# Refining a minibinder against a bacterial VWA domain

The target was a VWA domain-containing protein from Pseudomonadota.

Target sequence: MAVKRRSAGSDVATFISKARAIKRIADAQTRIIFSLDATASRAPTWQEAQSLHEALFDAASETSELSLQLCYFRGMATFHASPWVTTANGLRQELSGVYCEGGVTQLQHLLEHCLTQHPGSTSLKAIIFVGDAVEEDANVLNELAVRCRLAKRPLYIFQEGTDAAATSTFASMAALSGGVHFALGDDSADQLRRLLQSVIRLATGGRKALESSAYESDKLLLEKLARS

The site was largely helical, with exposed hydrophobic side chains bordered by charged ones. The binder was an 86-residue helical miniprotein.

Starting binder sequence: SEEEEEEEELEFQLENIAEILEDIAEKYGTNILEVDGEYDEEEVEIPILKLKLMLRILDKREKKFPDYSDEIEELIEIIKELLSNN

Folding the sequences together gives this model.
């Protein structure tokens, strides 16, 4: 009979008590990457969501300074990351430049980009992705999702459409990262706007902002986080 | 420097792995594979996959950062224990 360690939880607590302090730079800004799949051949939901730029900045906590970077990919090889914007009008300007071009998904490139932003900083609180497909190897994407979790950069994935393979991969990526996967329904533009606002409230105000909220989308987000 | 940033990033990852292992052990006990009938397969599938992926990440980090081998090997041992059959 092999001698086993008593409890993994007890051994972990001992390790934490011995770990060196990790210095982190406090940053008043909360950073979020807002990313879009612009390979769709039809009008994507985020184009139909009116005043999305205002809705995202309106949702931010008053005690936090929100900074957003817009990322998108289109065609066979175009990946774009905007400057960090701190105003709704700044985001509107960046969104106005996005157009769709059919191609392949670049989720691996997106996640690698997200992992290289501000290394060592905890200010990047969420990675948001809106899209309908995933063509990359799920094993590669799942490992990147775990790396996002270990960096405290959870994925919030808003799936358009009903592709079952995409659903499976998006769900595992989100759960592994510590985030949430939402499959958008028929009234998807309004649903997207409300749920994105919930993610912004979470990222800028913490779980407490959602726990005290009357919004149904905040309650749904909390329920999904509890299961992941 | 880039070296100092990489070490700080590693240390943050190791701390977060330790927290995840603590949460898993608190919820599932000392061996997640031995919780037959207490949880649906779907409830344990993601934690098991996360443990396996963290092993692969730790293996890569140990090769790049041999000075952290003692800390990394302790975390690896804990993960293997959570995934072991007796």
């Amino acid at each position: 009979m092999a001698v086993k360690r008593r409890s993994a939880g007890s051994d972990v607590a001992t390790f934490i008590s011995k770990a060196r302090a990790i210095k982190r730079i406090a940053d008043a800004q909360t950073r979020i990457i807002f990313s879009l799949d612009a390979t769709a051949s039809r009008a994507p939901t985020w184009q139909e969501a009116q005043s999305l730029h205002e809705a995202l900045f309106d949702a931010a906590s008053e005690t936090s300074e929100l900074s957003l970077q817009l990322c998108y990919f289109r065609g066979m090889a175009t990946f774009h990351a905007s400057p960090w914007v701190t105003t709704a009008n700044g985001l509107r300007q960046e969104l106005s430049g996005v157009y769709c071009e059919g191609g392949v998904t670049q989720l691996q490139h997106l996640l690698e980009h997200c992992l290289t932003q501000h290394p060592g900083s905890t200010s990047l609180k969420a990675i948001i992705f809106v899209g309908d497909a995933v063509e990359e190897d799920a094993n590669v994407l799942n490992e990147l999702a775990v790396r996002c979790r270990l960096a405290k950069r959870p994925l919030y994935i808003f799936q358009e459409g009903t592709d079952a393979a995409a659903t499976s991969t998006f769900a595992s990526m989100a759960a592994l990262s510590g985030g949430v996967h939402f499959a958008l329904g028929d009234d998807s533009a309004d649903q997207l706007r409300r749920l994105l606002q919930s993610v912004i409230r979470l990222a800028t105000g913490g779980r407490k902002a959602l726990e005290s909220s009357a919004y149904e989308s905040d309650k749904l987000l909390l329920e999904k986080l509890a299961r992941s | 420097s880039e070296e100092e940033e990489e070490e700080e990033e590693l240390e943050f990852q190791l701390e977060n792995i330790a927290e995840i292992l603590e949460d898993i052990a608190e919820k599932y006990g000392t061996n997640i594979l031995e919780v037959d009938g207490e949880y649906d397969e779907e409830e344990v599938e993601i934690p098991i996959l996360k443990l396996k992926l963290m092993l692969r990440i730790l293996d890569k980090r140990e090769k790049k950062f041999p000075d952290y081998s003692d800390e990394i090997e302790e975390l690896i041992e804990i993960i293997k224990e959570l995934l072991s059959n007796n």

Its first two helices lay against the target's Val146, Leu150 and Leu176, near the charged Glu143, Arg149 and Lys152. Its third helix reached the target's Ala8 and Phe15.

All structures and outcomes came from computation rather than experiment. Each trial added binder mutations to the parent, meaning the best design up to that point.

## Trial 1: E8I, E11I, I17F, I57H

E8I, E11I, I17F and I57H yielded a binder predicted to grip the target far less firmly than the parent. No reliable placement emerged. The binder's Ile17 and Ile57 had both rested against the target's Leu150, and rigid rings may have fitted poorly there. Neither replaced glutamate had held a steady contact.

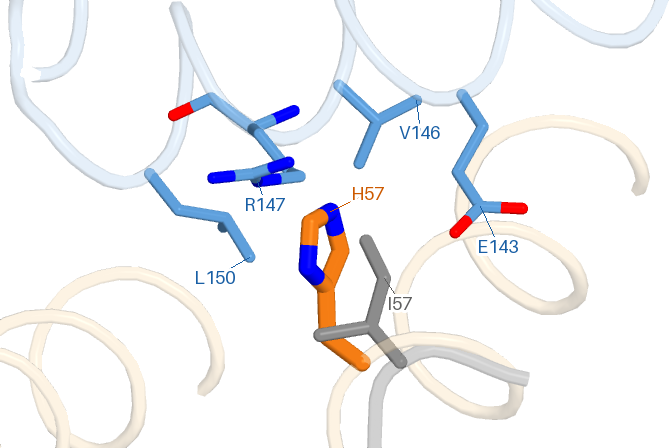
I57H overlaid on the parent's pose near the target's Glu143, Val146, Arg147 and Leu150, with the old side chain gray, the new one orange and target residues blue. In every panel, a dashed line is a polar contact in that particular model; the text goes by what most predictions agree on, which may be fewer bonds.

## Trial 2: A25E, Y68W

Grafting A25E and Y68W onto the parent greatly loosened its predicted grip and left its position uncertain. Neither Ala25 in the binder's first helix nor Tyr68 in a loop had consistently touched the target, so lost contacts could not explain this. The larger side chains may have disturbed the binder's own fold.

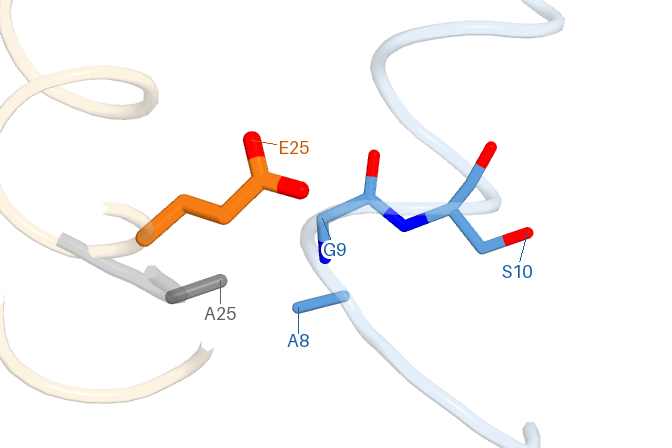
A25E overlaid on the parent's pose near the target's Ala8, Gly9 and Ser10.

## Trial 3: E22F, E71W

For this binder, E22F and E71W strongly hindered predicted binding. Where the binder's Glu22 had only grazed the target's Val12 and Ile16, phenylalanine settled against them. Tryptophan kept position 71's contact with the target's Phe15. The pose shifted, however, suggesting that the bulky rings were accommodated at a cost to the overall fit.

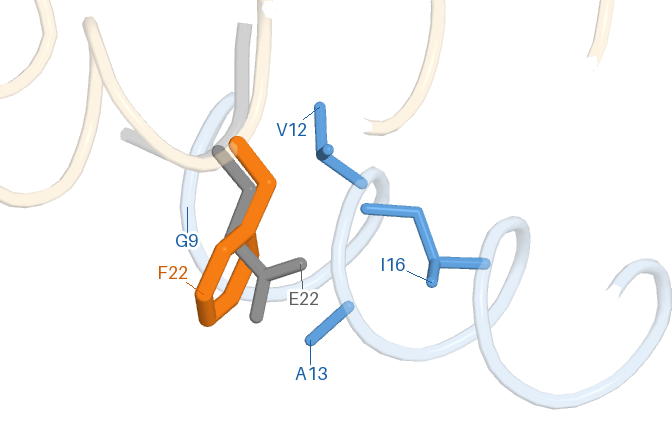
E22F beside the target's Val12 and Ile16.

## Trial 4: K60R, E74K

K60R and E74K yielded a binder predicted to grip more firmly than the parent. Arginine preserved position 60's salt bridge with the target's Glu143, and its broad charged group may have offered better geometry. In the third helix, Glu74 had brushed the target's Arg5 and Asp11, whereas lysine brushed its Val12. These small differences did not reveal which mutation mattered. Both were carried forward in the new parent.

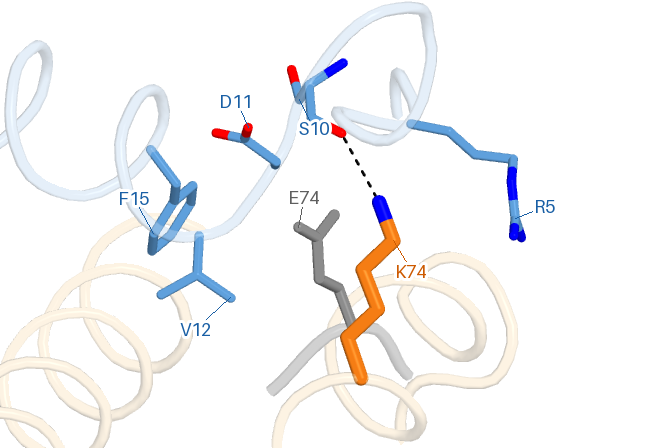
E74K near the target's Arg5, Asp11 and Val12.

## Trial 5: F12Q, Q13R, I17V, D67E

Adding F12Q, Q13R, I17V and D67E sharply loosened the parent's predicted grip. The variant could not be placed with confidence. The binder's Phe12 had nestled among the target's Lys23, Thr122, Ala151 and Lys152, where polar glutamine was plausibly a poor substitute for a ring. Valine also shortened the reach toward the target's Leu150, which the binder's Gln13 had only skimmed.

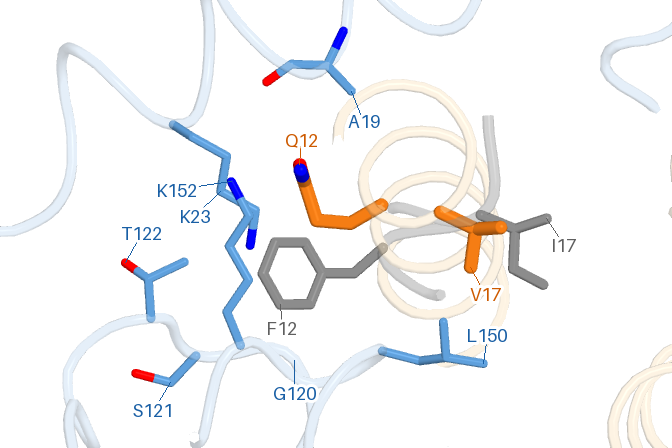
F12Q and I17V overlaid on the parent's pose near the target's Thr122, Leu150 and Lys152.

## Trial 6: F12Y, L49E, M54F, D70S

Together, F12Y, L49E, M54F and D70S severely hindered predicted binding, and no dependable pose was found. The binder's Leu49 had covered the target's Leu176, so glutamate would have pressed a charge against a hydrophobic surface. The added hydroxyl at position 12, or the ring at position 54 near the target's Val146 and Leu150, could also have interfered.

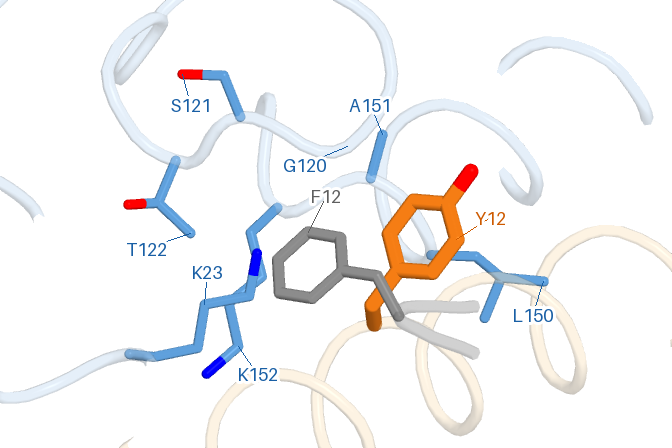
F12Y overlaid on the parent's pose near the target's Lys23, Thr122, Ala151 and Lys152.

## Trial 7: F12Y, E15N, N16S, I57A

F12Y, E15N, N16S and I57A gave a binder expected to hold on far less firmly than the parent. Its placement was unresolved. The binder's Asn16 had hydrogen-bonded to the backbone of the target's Leu150, a bond that serine might have been too short to make. Alanine removed most of the side chain spanning the target's Val146 and Leu150. Tyr12 was again in mixed company, so its own effect remained unknown.

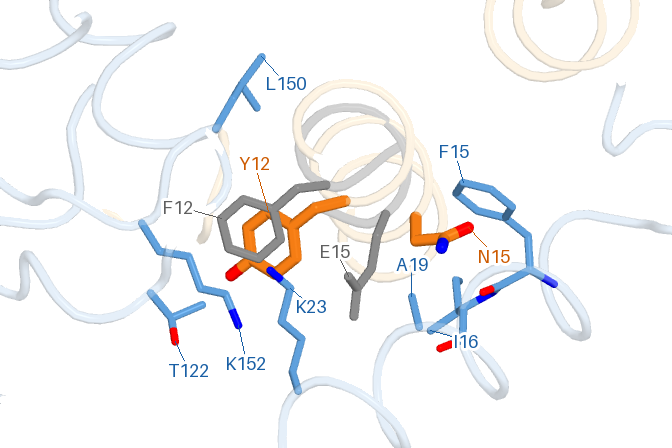
F12Y and E15N overlaid on the parent's pose near the target's Ala19, Lys23, Thr122 and Lys152.

## Trial 8: Q13N, E22L

Introducing Q13N and E22L into the parent greatly weakened its modelled grip, leaving no convincing pose. The binder's Gln13 and Glu22 had only lightly touched the target's Leu150 and Ile16, respectively. Such faint contacts did not explain the loss, although asparagine generally favors helices less than glutamine does.

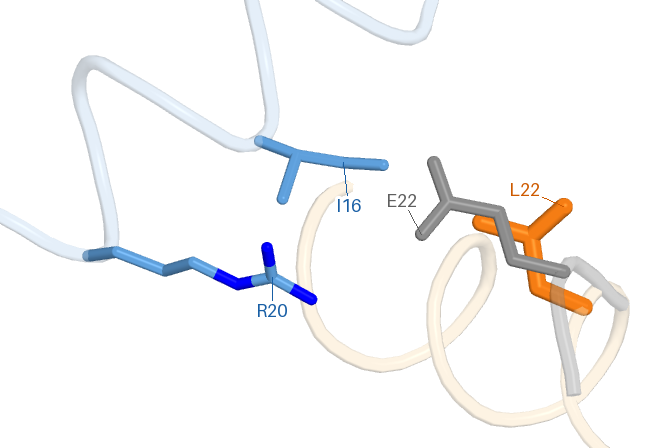
E22L overlaid on the parent's pose near the target's Ile16 and Arg20.

## Trial 9: E11D, R56H, S69T, D70H

For this binder, E11D, R56H, S69T and D70H were predicted to hinder binding heavily. The binder's Arg56 had formed a salt bridge with the target's Glu143. Histidine, shorter and usually uncharged, lost it, and the pose moved. The other positions had no steady contact before or after, making R56H the likeliest cause.

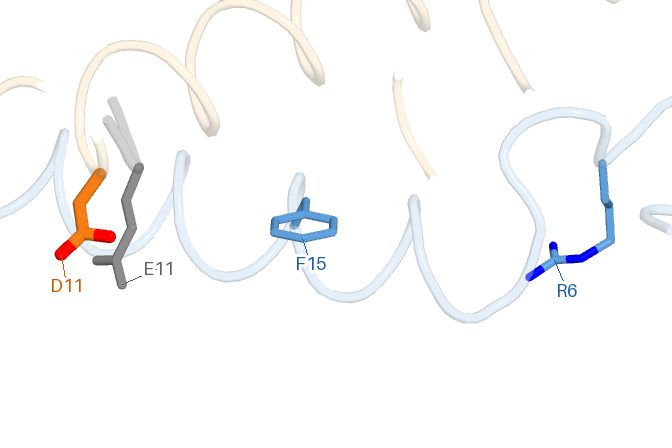
E11D with the target's Arg6 and Phe15.

## Trial 10: E3D, I20M, L53R, S69P

E3D, I20M, L53R and S69P produced a binder with a far weaker predicted grip than the parent and no trustworthy pose. The binder's Leu53 had sat against the target's Asn142, Glu143 and Val146. Despite the nearby glutamate, arginine may have been too long and polar for that spot. Methionine also replaced the binder's Ile20, which had leaned on the target's Arg149.

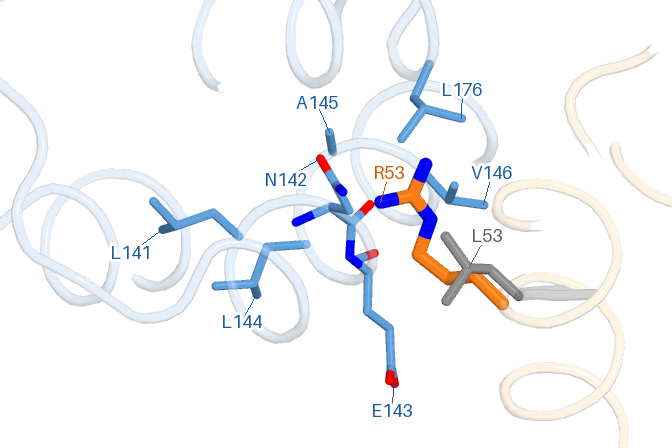
L53R overlaid on the parent's pose near the target's Asn142, Glu143, Val146 and Leu176.

## Trial 11: L53A, D67K

Grafting L53A and D67K onto the parent loosened its predicted grip. Alanine still touched the target's Val146 but no longer reached its Asn142 or Glu143. The pose shifted, separating the binder's Leu49 from the target's Leu176 and the binder's Ile57 from the target's Leu150. Position 67 stayed out of contact, so leucine's bulk had probably helped to seat the whole second helix.

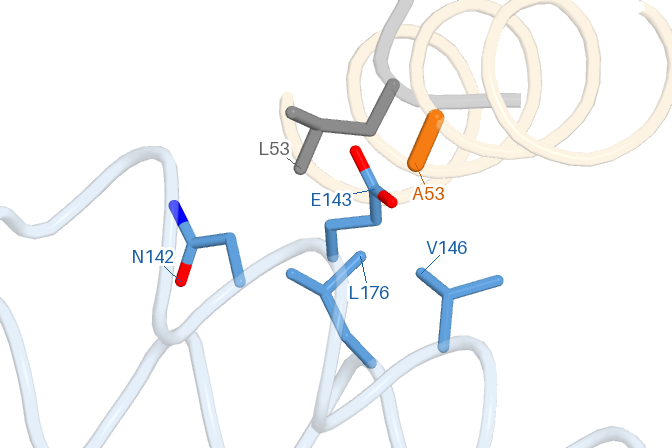
L53A beside the target's Asn142, Glu143, Val146 and Leu176.

## Trial 12: R56K, I57T, R60I, P66Q

The combination of R56K, I57T, R60I and P66Q greatly hindered computed binding, and the complex could not be modelled confidently. The binder's Arg56 and Arg60 had both paired with the target's Glu143. Lysine retained the charge, but isoleucine could form no salt bridge. Between them, threonine put a hydroxyl where isoleucine had met the target's Val146 and Leu150, likely compounding the loss.

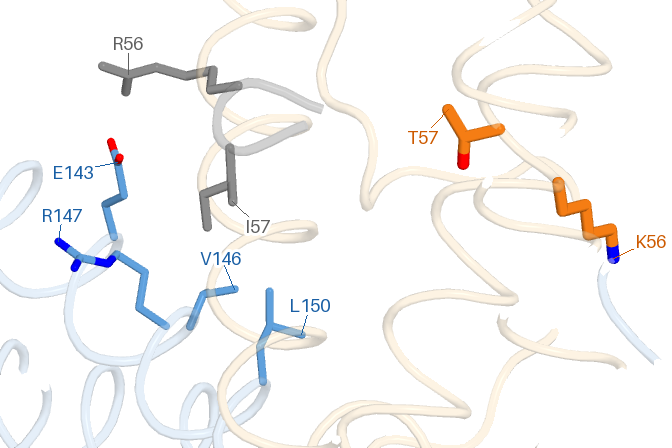
I57T and R56K overlaid on the parent's pose near the target's Glu143, Val146, Arg147 and Leu150.

## Trial 13: A18G, Y68F

A18G and Y68F yielded a binder predicted to grip much less firmly than the parent. The methyl group of the binder's Ala18 had touched the target's Ile16. With glycine that contact vanished, and the pose changed. Glycine's flexibility may also have destabilized the first helix. Neither ring at position 68 steadily engaged the target.

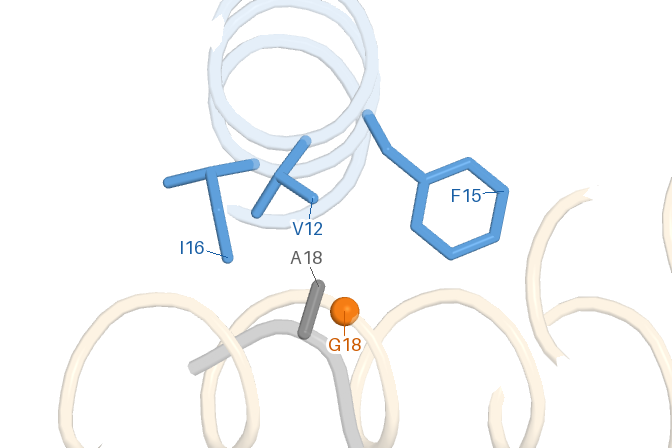
A18G near the target's Val12, Phe15 and Ile16.

## Trial 14: E22A, E41P, E43Q, K50L

Grafting E22A, E41P, E43Q and K50L onto the parent improved its predicted grip. The binder's Lys50 had touched the target's Leu176 but held a positive charge close to the target's Arg149. Leucine removed that likely repulsion and lay against the target's Val146 and Arg149. At position 22, alanine fitted against the target's Ile16, which glutamate had merely grazed. Positions 41 and 43 remained out of contact.

The pose shifted, and the binder's Asn16 gained a hydrogen bond to the target's Arg24. The binder's Glu15 and Leu21 also met the target's Ile22 and Phe15, respectively. No mutation could be credited alone, and all four passed into the new parent.

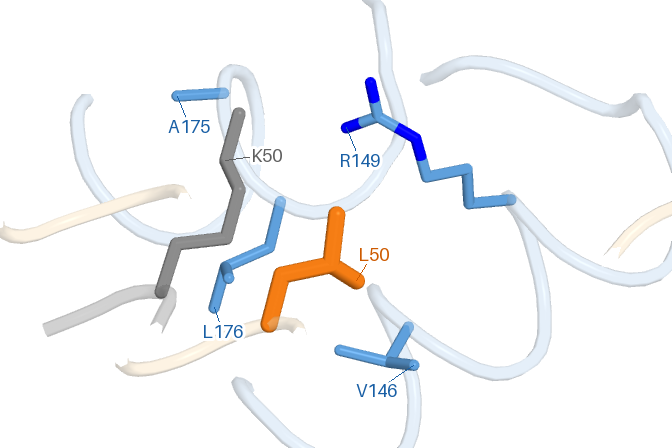
K50L beside the target's Val146, Arg149, Ala175 and Leu176.

## Trial 15: E9R, L58F

For this binder, E9R and L58F strongly hindered predicted binding. The binder's Glu9 had skimmed the target's Pro119 and Gly120, while arginine made no steady contact. Position 58 made none before or after, so its ring may have acted by rearranging the binder's helices. In the altered pose, the binder's Asn16 lost its bond to the target's Arg24, and its Leu53 and Arg60 parted from the target's Glu143.

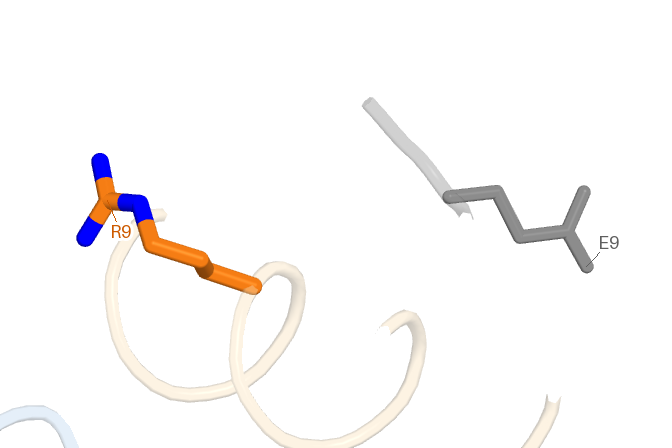
E9R with the parent overlaid on the variant's pose and no target residue close enough to draw.

## Trial 16: D23N, I46L, L50Y, L75M

D23N, I46L, L50Y and L75M gave a binder predicted to grip far less firmly than the parent. Locally, tyrosine looked productive: it kept leucine's contacts and hydrogen-bonded to the target's Arg149 and the backbone of its Ala175 and Leu176. Position 46 traded the target's Ser172 for Leu176.

However, asparagine reduced position 23's salt bridge with the target's Arg20 to a hydrogen bond, and methionine lost position 75's contact with the target's Phe15. The binder's Asn16 and Met54 also disengaged from the target's Arg24 and Leu150, respectively. These losses apparently outweighed any local gain.

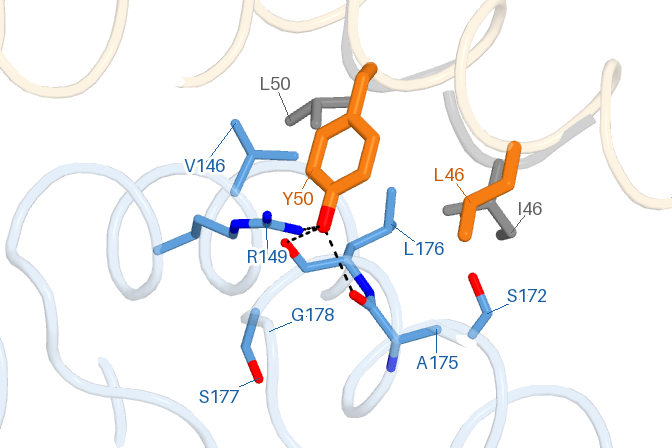
L50Y and I46L near the target's Val146, Arg149, Ser172, Ala175 and Leu176.

## Trial 17: E15Y, A18L, E19N, I57L

Adding E15Y, A18L, E19N and I57L to the parent greatly loosened its predicted grip. The binder's Glu15 and Glu19 had formed salt bridges with the target's Arg24, and Glu19 also with its Lys152. The neutral replacements lost these, although asparagine hydrogen-bonded to the target's Arg20.

Leucine at position 18 reached the target's Ile16 as well as Phe15, but the pose shifted and the binder's Leu21 and Ala25 lost contact with that helix. Leucine at position 57 only brushed the target's Leu150 and no longer met its Glu143 or Val146. Both charge pairing and shape probably suffered.

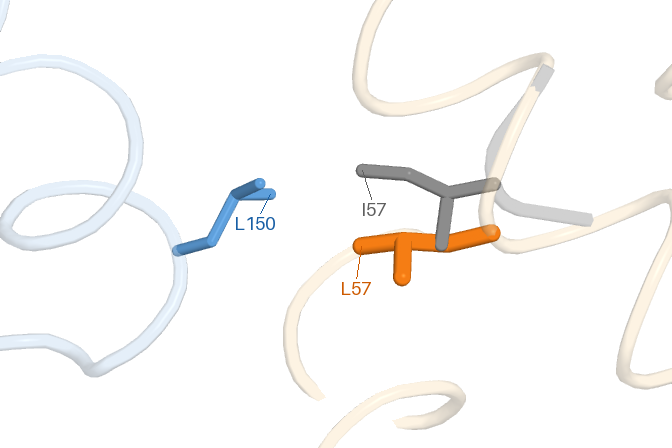
I57L near the target's Leu150, with the parent overlaid on the variant's pose.

## The best design

The best design came from trial 14 and carried E22A, E41P, E43Q, K50L, K60R and E74K. It had a confidently modelled interface and was predicted to bind far better than the starting design.

Final binder sequence: SEEEEEEEELEFQLENIAEILADIAEKYGTNILEVDGEYDPEQVEIPILLLKLMLRILDRREKKFPDYSDEIEKLIEIIKELLSNN

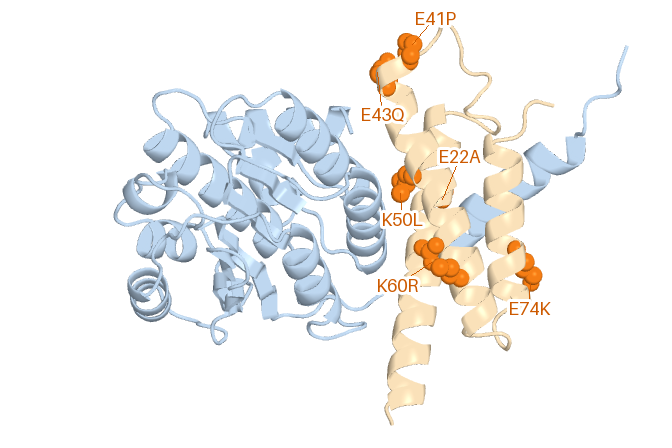
The final complex, with the target pale blue, the binder pale orange and side chains that differ from the start as orange spheres.

## What this target wants from a binder

The predictions favored close hydrophobic cover over the target's Val146, Leu150 and Leu176, supplied by the binder's Ile17, Leu49, Leu50, Leu53, Met54 and Ile57. Beside this patch, the binder's Phe12 set a ring against the target's Thr122 and Ala151, and its Asn16 hydrogen-bonded to the target's Arg24 and Leu150 backbone. Against the target's Phe15 and Ile16, the favored arrangement was small alanines at binder positions 18, 22 and 25, supported by Leu21, Leu75 and Ile78.

Around the edges, the predictions favored complementary charge: arginine at binder position 60 for the target's Glu143, and acidic residues at positions 15, 19, 23 and 26 for its Arg20, Arg24 and Lys152.

Because mutations always came in groups, these preferences remain inferences. With that caution, the predictions favored avoiding a positive charge beside the target's Arg149, shrinking or charging the binder's hydrophobic contact residues, removing salt bridges, and adding bulky rings merely to gain local contacts.